The target is a fibronectin type-III domain-containing protein from Euteleostomi.

Target sequence: MSTPMLPPVGVQAVALTHDAVRVSWADNSVQKNQKTAEVRFYTIRWRTSYSTSSKYKSADTTSLSHTVTGLKPNTMYEFSVMVTKGRRSSTWSMTAHATTYETGKHN

Starting antibody Fv, numbered sequentially along each chain: VH: EVKLVESGGGLVQPGGSLRLACATSGFIFKYAIMSWVRQPPGKALEWLGFIENDDDETTTEYSASVKGRFTISRDNSQSSLYLQMNTLRAEDSATYYCARLGMKGNKLKEYWGQGTLVTVSA VL: DIVMTQSPSSLAVSAGEKVTMNCKSSQSLYSSSRQKNMLAWYQQKPGQSPKLLIYWASNRASGVPDRFTGSGSGTDFALTISSVQAEDLAVYYCKQDLELDTFGGGTKLEIK

In silico complex, binder last:
Amino acid sequence: MSTPMLPPVGVQAVALTHDAVRVSWADNSVQKNQKTAEVRFYTIRWRTSYSTSSKYKSADTTSLSHTVTGLKPNTMYEFSVMVTKGRRSSTWSMTAHATTYETGKHN
Amino acid sequence: EVKLVESGGGLVQPGGSLRLACATSGFIFKYAIMSWVRQPPGKALEWLGFIENDDDETTTEYSASVKGRFTISRDNSQSSLYLQMNTLRAEDSATYYCARLGMKGNKLKEYWGQGTLVTVSA
Amino acid sequence: DIVMTQSPSSLAVSAGEKVTMNCKSSQSLYSSSRQKNMLAWYQQKPGQSPKLLIYWASNRASGVPDRFTGSGSGTDFALTISSVQAEDLAVYYCKQDLELDTFGGGTKLEIK
């Protein structure tokens, strides 16, 4: 019985433009002195926060952040992250939300 | 200045067809999440379905009561949403609304048209 | 389909009074993937289109006065108006948007 993998924590989503959101997180499962051959990666999933749509889009990264692009303007999205190490995967993190800017507006 | 205006309602016989339009302005239509909702006279609201663009994909879903008879579509060049209604029945008599789900600040805001009346009778 | 049951079907109160109306779903509206109760409240004044008041059970939509409060979780939800005003005369609908949206039957609020 393998030890349960903890999901990423501290998930933050920050709108960058009308069509992009930067998502970042922390991974408390990282063991800094371990010389493991197993590669870990993160899967980010997202969808609109308030529609009846059930479909997610996703992306993988080995980084602790990812910029999601191709989003609709002035739209709230929900984001969650999981970690995979070898054959083990975590559950999904708590969700984070961000609303893209209107077209022609930036912060 | 978001506006939604339904049209195309009227009197139709059972078994007939009717096409409703929802003309829109004040937002970027091709990115919108749009739905149709109806209300028979004196009765509760009934959700019919939605349409959402996502990149180059279009997603629709329908309530069980209309699936297979009604089709939601759009024309991005005309900023218009449509509801094609086939095989109409008396129980389809209602005021039909289009609605857009949007945001203002960090809060949801829905925009609704005024409705168009459909009467199905012999 | 998820069945939404509202109670009471109608009520009448005096201006300034507190009103609570209820909405019950045939199954839990909690979405584990969204981590929210997928319940909304709508107001429909006579002769007007519906207006979104509350989403995710307790979040006020843009422009909705603080006197409107949504509460509840799982299968049991309530809308409270802390001090009813004359313009609150309307039918109030709950709606689940967990699975192919369904509305409740409505609660008609009259002002004495």

Every structure and binding outcome here is computed, and none is measured.

## Variant 1

Heavy phenylalanine 50 goes to serine, and heavy glutamate 110 to alanine. Phe50 rests against target Thr52 and Ser53, while Glu110 has no stable contact. The model predicts improved binding, so this variant becomes the baseline. Neither new residue touches the target steadily. The ring seems dispensable, but the contacts do not explain the gain.

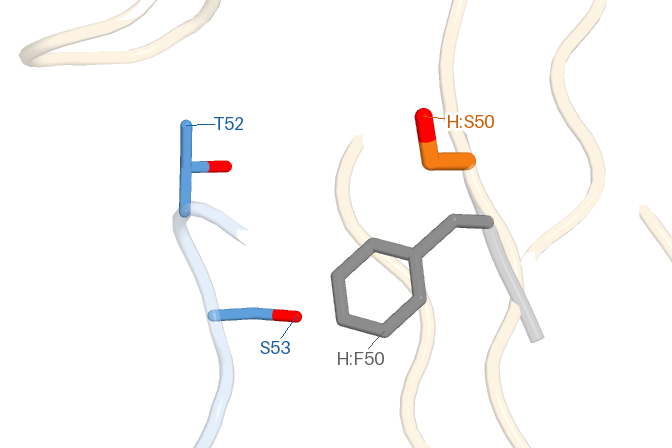
Heavy phenylalanine 50 (gray) to serine (orange), beside target Thr52 and Ser53 (blue). These views use one predicted model apiece and draw its polar contacts as dashes; the text goes by what most predictions agree on, which may be fewer bonds.

## Variant 2

The mutations are heavy isoleucine 28 to proline, aspartate 55 to asparagine and leucine 101 to valine, plus light leucine 98 to glutamate. Ile28 grazes target Pro73 and Thr103, Asp55 forms a salt bridge with target Lys57, Leu101 lies against target Tyr50, and Leu98 makes no contact.

The predicted hold is looser than the baseline's. Neutral Asn55 cannot keep the salt bridge, and the shorter Val101 scarcely reaches Tyr50. Either loss could be responsible.

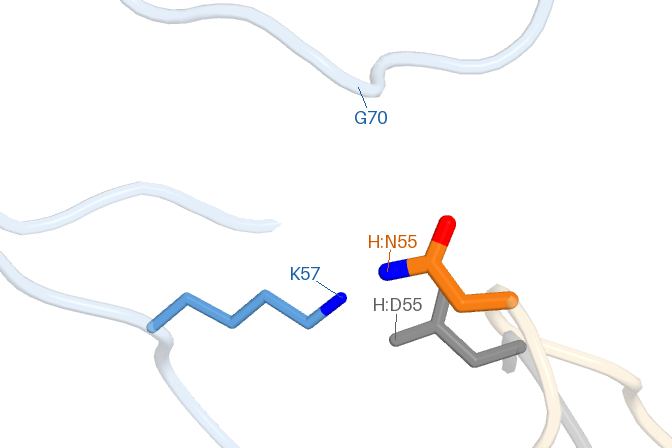
Heavy aspartate 55 to asparagine, with target Lys57 and Gly70.

## Variant 3

Heavy isoleucine 28 becomes threonine, and heavy tyrosine 31 becomes glutamine. Ile28 is peripheral, whereas Tyr31 leans on target Lys72 and Pro73. This variant is predicted to bind more weakly. Gln31 keeps both neighbors, but a flexible amide may cover them less well than an aromatic ring.

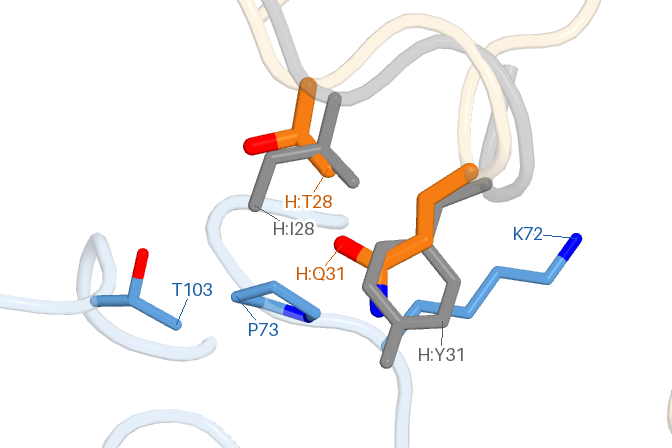
Heavy tyrosine 31 to glutamine and isoleucine 28 to threonine, with target Lys72, Pro73 and Thr103.

## Variant 4

Heavy methionine 103 goes to isoleucine and lysine 109 to arginine, with light aspartate 97 to serine and aspartate 101 to alanine. Met103 touches target Asn74, Thr75, Met76 and Thr99, with a backbone hydrogen bond to Asn74. Both aspartates brush target Thr52, and Lys109 has no steady partner.

The modeled complex suggests tighter binding, and all four mutations enter the baseline. Ile103 keeps the hydrogen bond and adds target Tyr50, while heavy Asn106 gains a hydrogen bond to Thr99. A branched hydrophobic side chain may suit this patch, though its effect is not isolated.

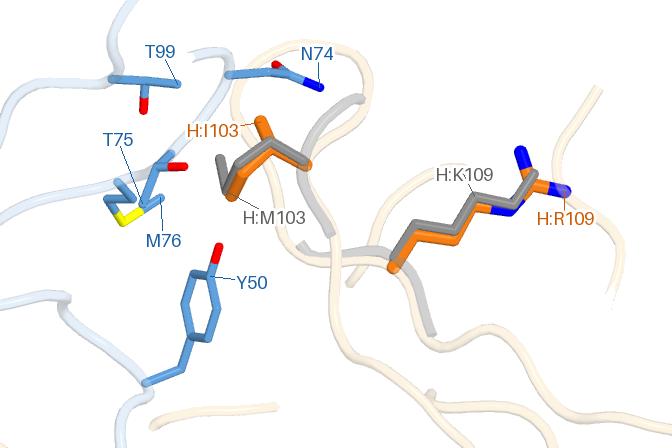
Heavy methionine 103 to isoleucine and lysine 109 to arginine, with target Tyr50, Asn74, Met76 and Thr99.

## Variant 5

Heavy isoleucine 33, which sits against target Tyr50 and Ser51, becomes glycine. Light glutamate 99, out of contact, becomes threonine. For predicted binding the pair is beneficial, and both are carried forward.

Neither new residue contacts the target. Heavy Glu52, however, trades its salt bridge with target Lys72 and hydrogen bond to Ser51 for close contact with Ser51 and a hydrogen bond to the target Thr52 backbone. Removing bulk may let this loop settle differently.

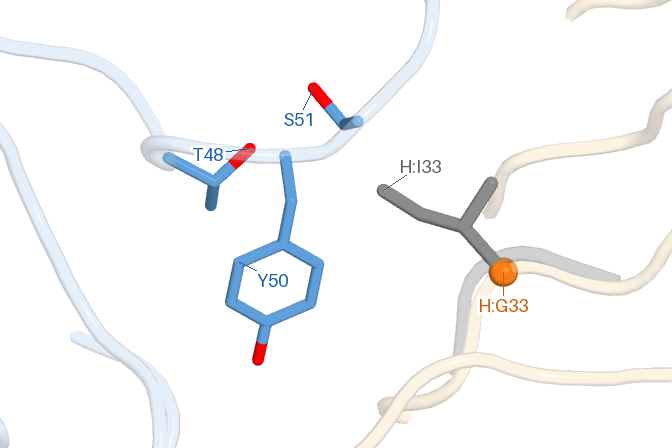
Heavy isoleucine 33 to glycine, with target Thr48, Tyr50 and Ser51.

## Variant 6

In the heavy chain, isoleucine 28 goes to lysine, glycine 33 to tyrosine, glutamate 52 to aspartate and isoleucine 103 to methionine. Ile28 is peripheral and Gly33 makes no contact, while Glu52 holds target Ser51 and Thr52, and Ile103 meets the target's Tyr50 and Met76 patch.

Introduced into the baseline, these mutations loosen predicted binding. Tyr33 reaches target Tyr50 through Thr52 and Asp52 pairs with target Lys72, but heavy Asn106 loses its bond to target Thr99. Added contacts need not mean a better fit.

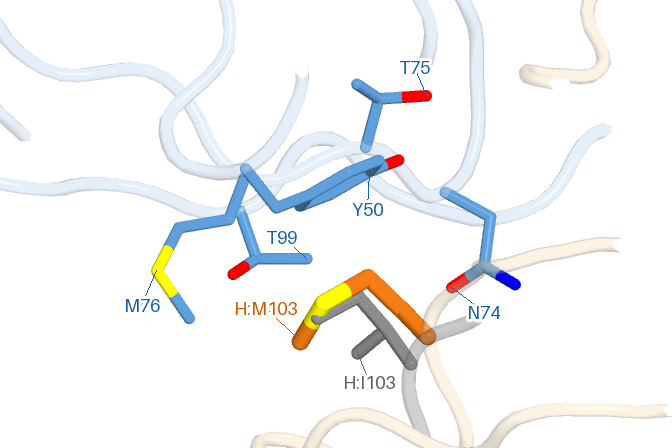
Heavy isoleucine 103 to methionine, with target Tyr50, Asn74, Met76 and Thr99.

## Variant 7

Heavy asparagine 53 becomes isoleucine, isoleucine 103 asparagine and leucine 108 aspartate, and light lysine 36 becomes tyrosine. Asn53 has a backbone hydrogen bond with target Lys72, Ile103 and Leu108 both touch target Tyr50, and Lys36 skims target His97.

The model predicts severely impaired binding and cannot place the antibody reliably. Surrounding the Tyr50 ring with polar and charged groups is a plausible cause.

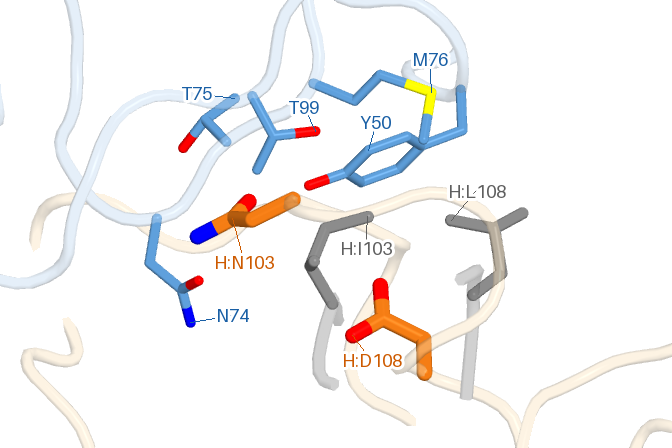
Heavy isoleucine 103 to asparagine and leucine 108 to aspartate, overlaid on the baseline's pose near target Tyr50 and Met76.

## Variant 8

Heavy serine 50 goes to arginine, aspartate 54 to leucine and leucine 108 to proline, with light serine 33 to glycine. In the baseline these residues respectively touch target Thr52, graze Lys72, lean on Tyr50 and hydrogen-bond to Arg47.

The predicted hold is far looser, with no dependable binding geometry. Proline may distort heavy CDR3, and glycine lacks the serine hydroxyl, but the causes cannot be separated.

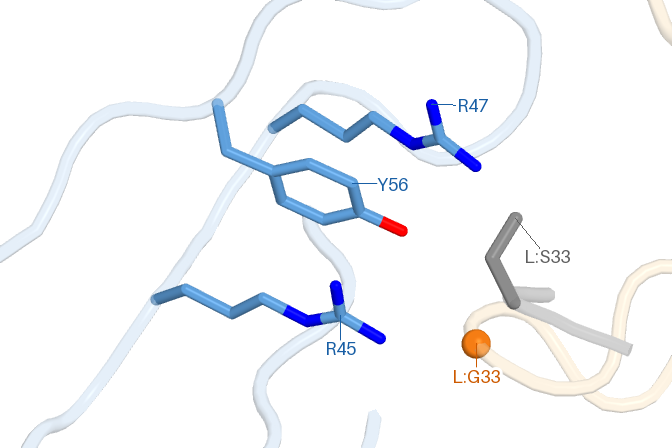
Light serine 33 to glycine, with target Arg45, Arg47 and Tyr56.

## Variant 9

Heavy isoleucine 103, on the hydrophobic patch, becomes glutamine, and light arginine 34 becomes leucine. Arg34 forms a salt bridge with target Glu78 and hydrogen-bonds to the backbone of target Thr48, Ser49, Ser51 and Ser53, despite lying against the like-charged target Arg47.

This variant is predicted to bind far more weakly, and the antibody shifts. Leu34 touches only Ser49, and Gln103 loses target Thr99. Leucine has no side-chain donors, so the lost arginine network probably matters.

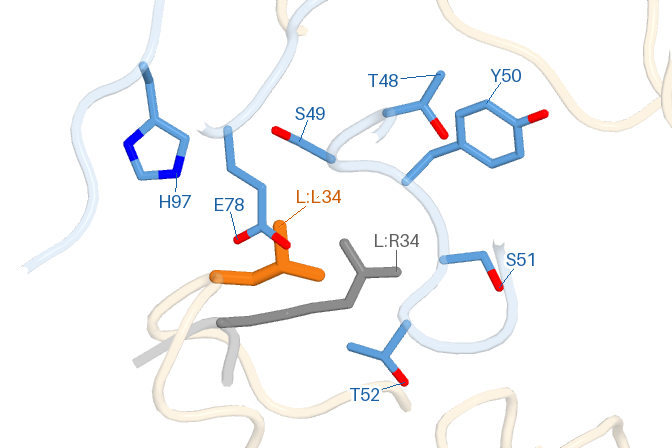
Light arginine 34 to leucine, with target Thr48 through Thr52, Glu78 and His97.

## Variant 10

Light arginine 34, the center of that network, goes to glycine, and light lysine 36, marginally touching target His97, to glutamine. The modeled complex suggests much looser binding. Gln36 still brushes His97, but Gly34 keeps only faint contacts, which points to the missing arginine.

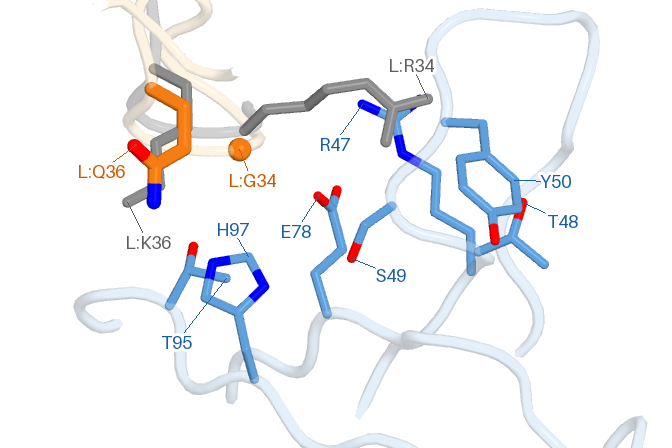
Light arginine 34 to glycine and lysine 36 to glutamine, with target Arg47, Glu78 and His97.

## Variant 11

Heavy isoleucine 28 becomes tyrosine and glutamate 52 serine, while light arginine 34 becomes tyrosine and tryptophan 56 asparagine. Ile28 is peripheral, Glu52 holds the target Thr52 backbone, Arg34 pairs with target Glu78, and Trp56 covers target Ser49, Met76 and His97.

For predicted binding the set is strongly detrimental, and no reliable arrangement emerges. Losing polar anchors and a broad aromatic surface together may be too much.

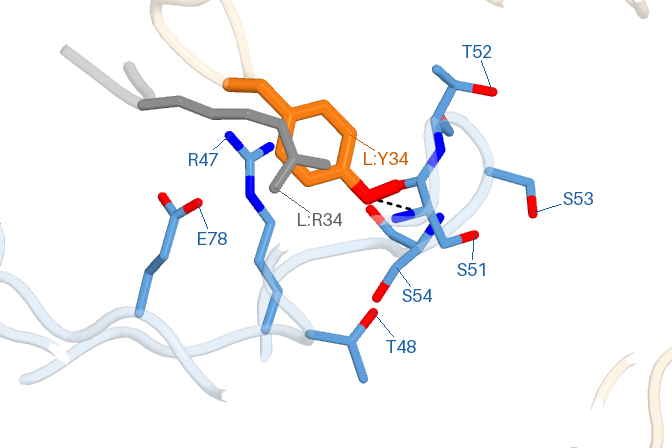
Light arginine 34 to tyrosine, with target Arg47, Thr48, Ser51 and Glu78.

## Variant 12

Heavy serine 50, against target Thr52, goes to arginine, and heavy aspartate 55, paired with target Lys57, to valine. Introduced into the baseline, they loosen predicted binding. Arg50 hydrogen-bonds to Thr52, but the salt bridge disappears and heavy Glu52 releases target Ser51 and Thr52. The new bond apparently does not repay those losses.

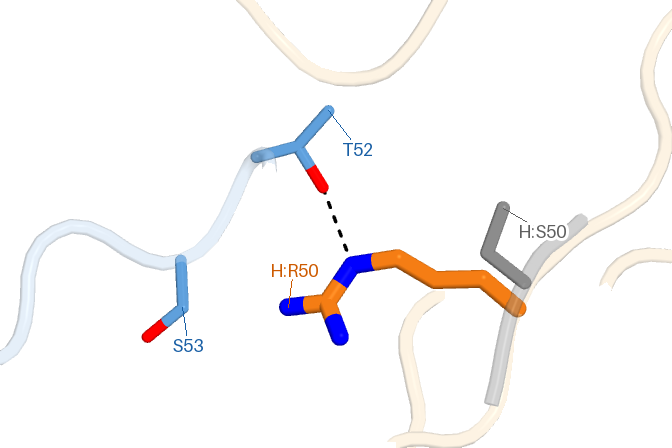
Heavy serine 50 to arginine, with target Thr52 and Ser53.

## Variant 13

Heavy arginine 109, out of contact, returns to lysine, and light arginine 34, which links target Glu78 to the target loop, becomes histidine. The model predicts impaired binding. His34 hydrogen-bonds to target Arg47 and Glu78 but loses the salt bridge and backbone bonds. Keeping some polar contact may explain why the drop is milder than with glycine.

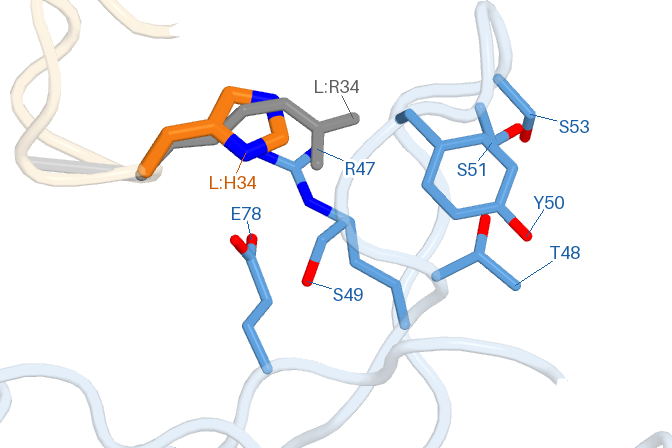
Light arginine 34 to histidine, with target Arg47, Ser49, Ser51 and Glu78.

## Variant 14

Heavy glutamate 52 goes to glutamine, and light serine 33 to valine. They hydrogen-bond to the target Thr52 backbone and target Arg47, respectively. The predicted hold is far looser. Both bonds vanish: Gln52 merely grazes target Ser53, and Val33 rests on target Tyr56. Similar size seems insufficient where charge or a hydroxyl is in use.

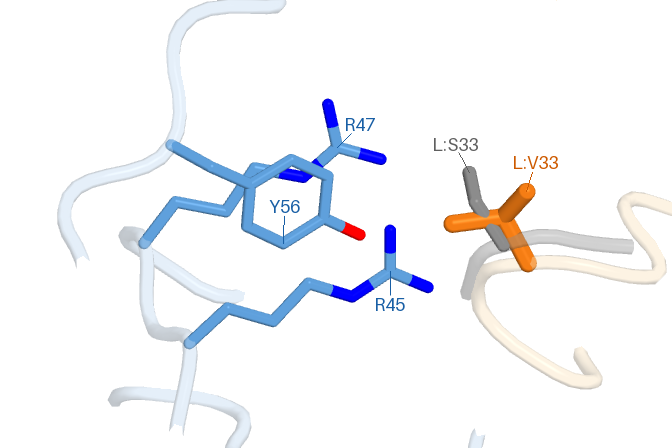
Light serine 33 to valine, with target Arg45, Arg47 and Tyr56.

## Variant 15

Heavy asparagine 106, hydrogen-bonded to target Thr99, becomes tryptophan, and light arginine 34, paired with target Glu78, becomes glutamate. This variant is predicted to bind far more weakly and cannot be positioned with confidence. Glu34 might complement target Arg47, but it would repel Glu78 and cannot donate to backbone carbonyls. Bulky Trp106 may also interfere.

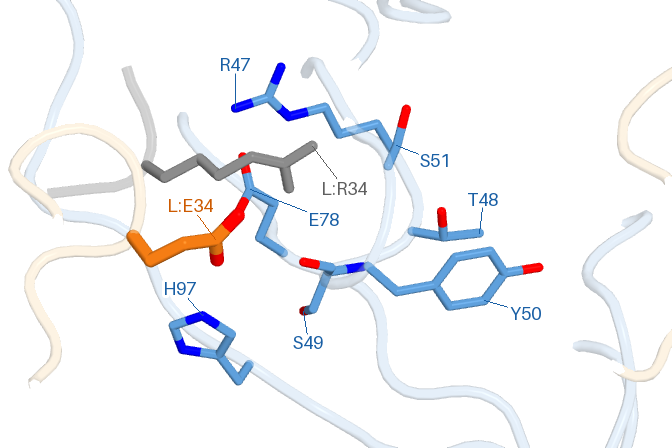
Light arginine 34 to glutamate, with target Arg47, Thr48 through Ser51, and Glu78.

## Variant 16

In the heavy chain, aspartate 55 goes to glutamate, isoleucine 103 to methionine, glycine 105 to asparagine and alanine 110 to glutamine. Asp55 pairs with target Lys57, Ile103 touches target Tyr50, Met76 and Thr99, and the others have no steady contact.

The modeled complex suggests looser binding. Glu55 keeps the salt bridge, but Met103 loses Tyr50 and Thr99, and heavy Glu52 swaps target Ser51 and Thr52 for Lys72. Either change may contribute.

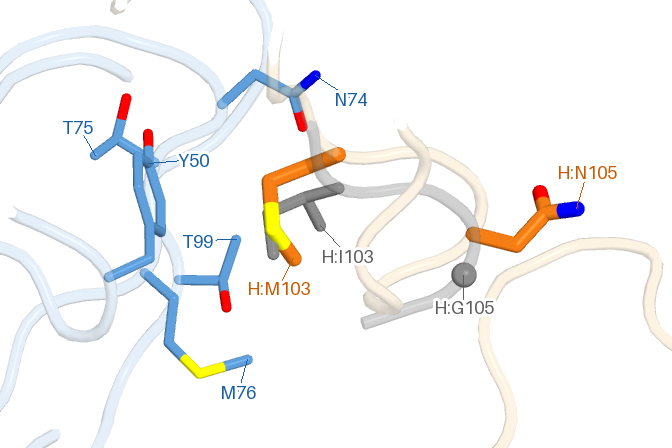
Heavy isoleucine 103 to methionine and glycine 105 to asparagine, with target Tyr50, Asn74, Met76 and Thr99.

## What the predictions favor

The best design is variant 5, which also carries the mutations of variants 1 and 4 and is predicted to bind far better than the start.

Final sequence: VH: EVKLVESGGGLVQPGGSLRLACATSGFIFKYAGMSWVRQPPGKALEWLGSIENDDDETTTEYSASVKGRFTISRDNSQSSLYLQMNTLRAEDSATYYCARLGIKGNKLRAYWGQGTLVTVSA VL: DIVMTQSPSSLAVSAGEKVTMNCKSSQSLYSSSRQKNMLAWYQQKPGQSPKLLIYWASNRASGVPDRFTGSGSGTDFALTISSVQAEDLAVYYCKQSLTLATFGGGTKLEIK

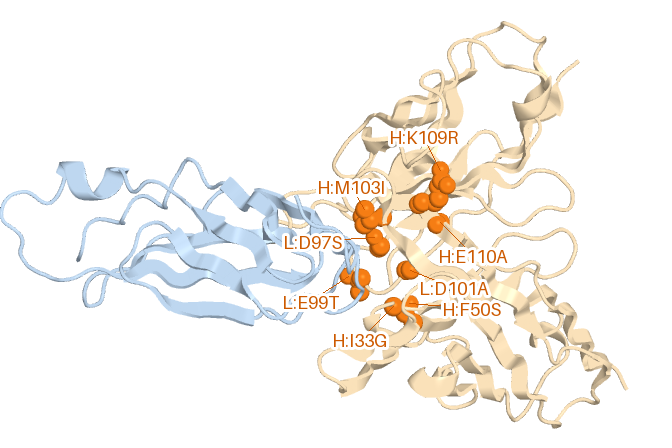
The final complex, with the target pale blue, the antibody pale orange and side chains that differ from the start as orange spheres.

The predictions most consistently favor light Arg34, whose long, positive side chain reaches both target Glu78 and the loop backbone. Around it, they favor a hydroxyl at light 33 for target Arg47, with light Gln35 and Trp56 retained.

In the heavy chain, they favor hydrophobic Leu101, Ile103 and Leu108 around target Tyr50, and aromatic Tyr31 against target Lys72 and Pro73. Acidic side chains suit positions 52 and 55, small ones suit 33 and 50, and Asn53 and Asn106 supply hydrogen bonds.

Avoid replacing light Arg34, making the Tyr50 contacts polar, neutralizing those heavy-chain acids or adding bulk merely to gain contacts. Because every variant combines mutations, each single-position preference remains an inference.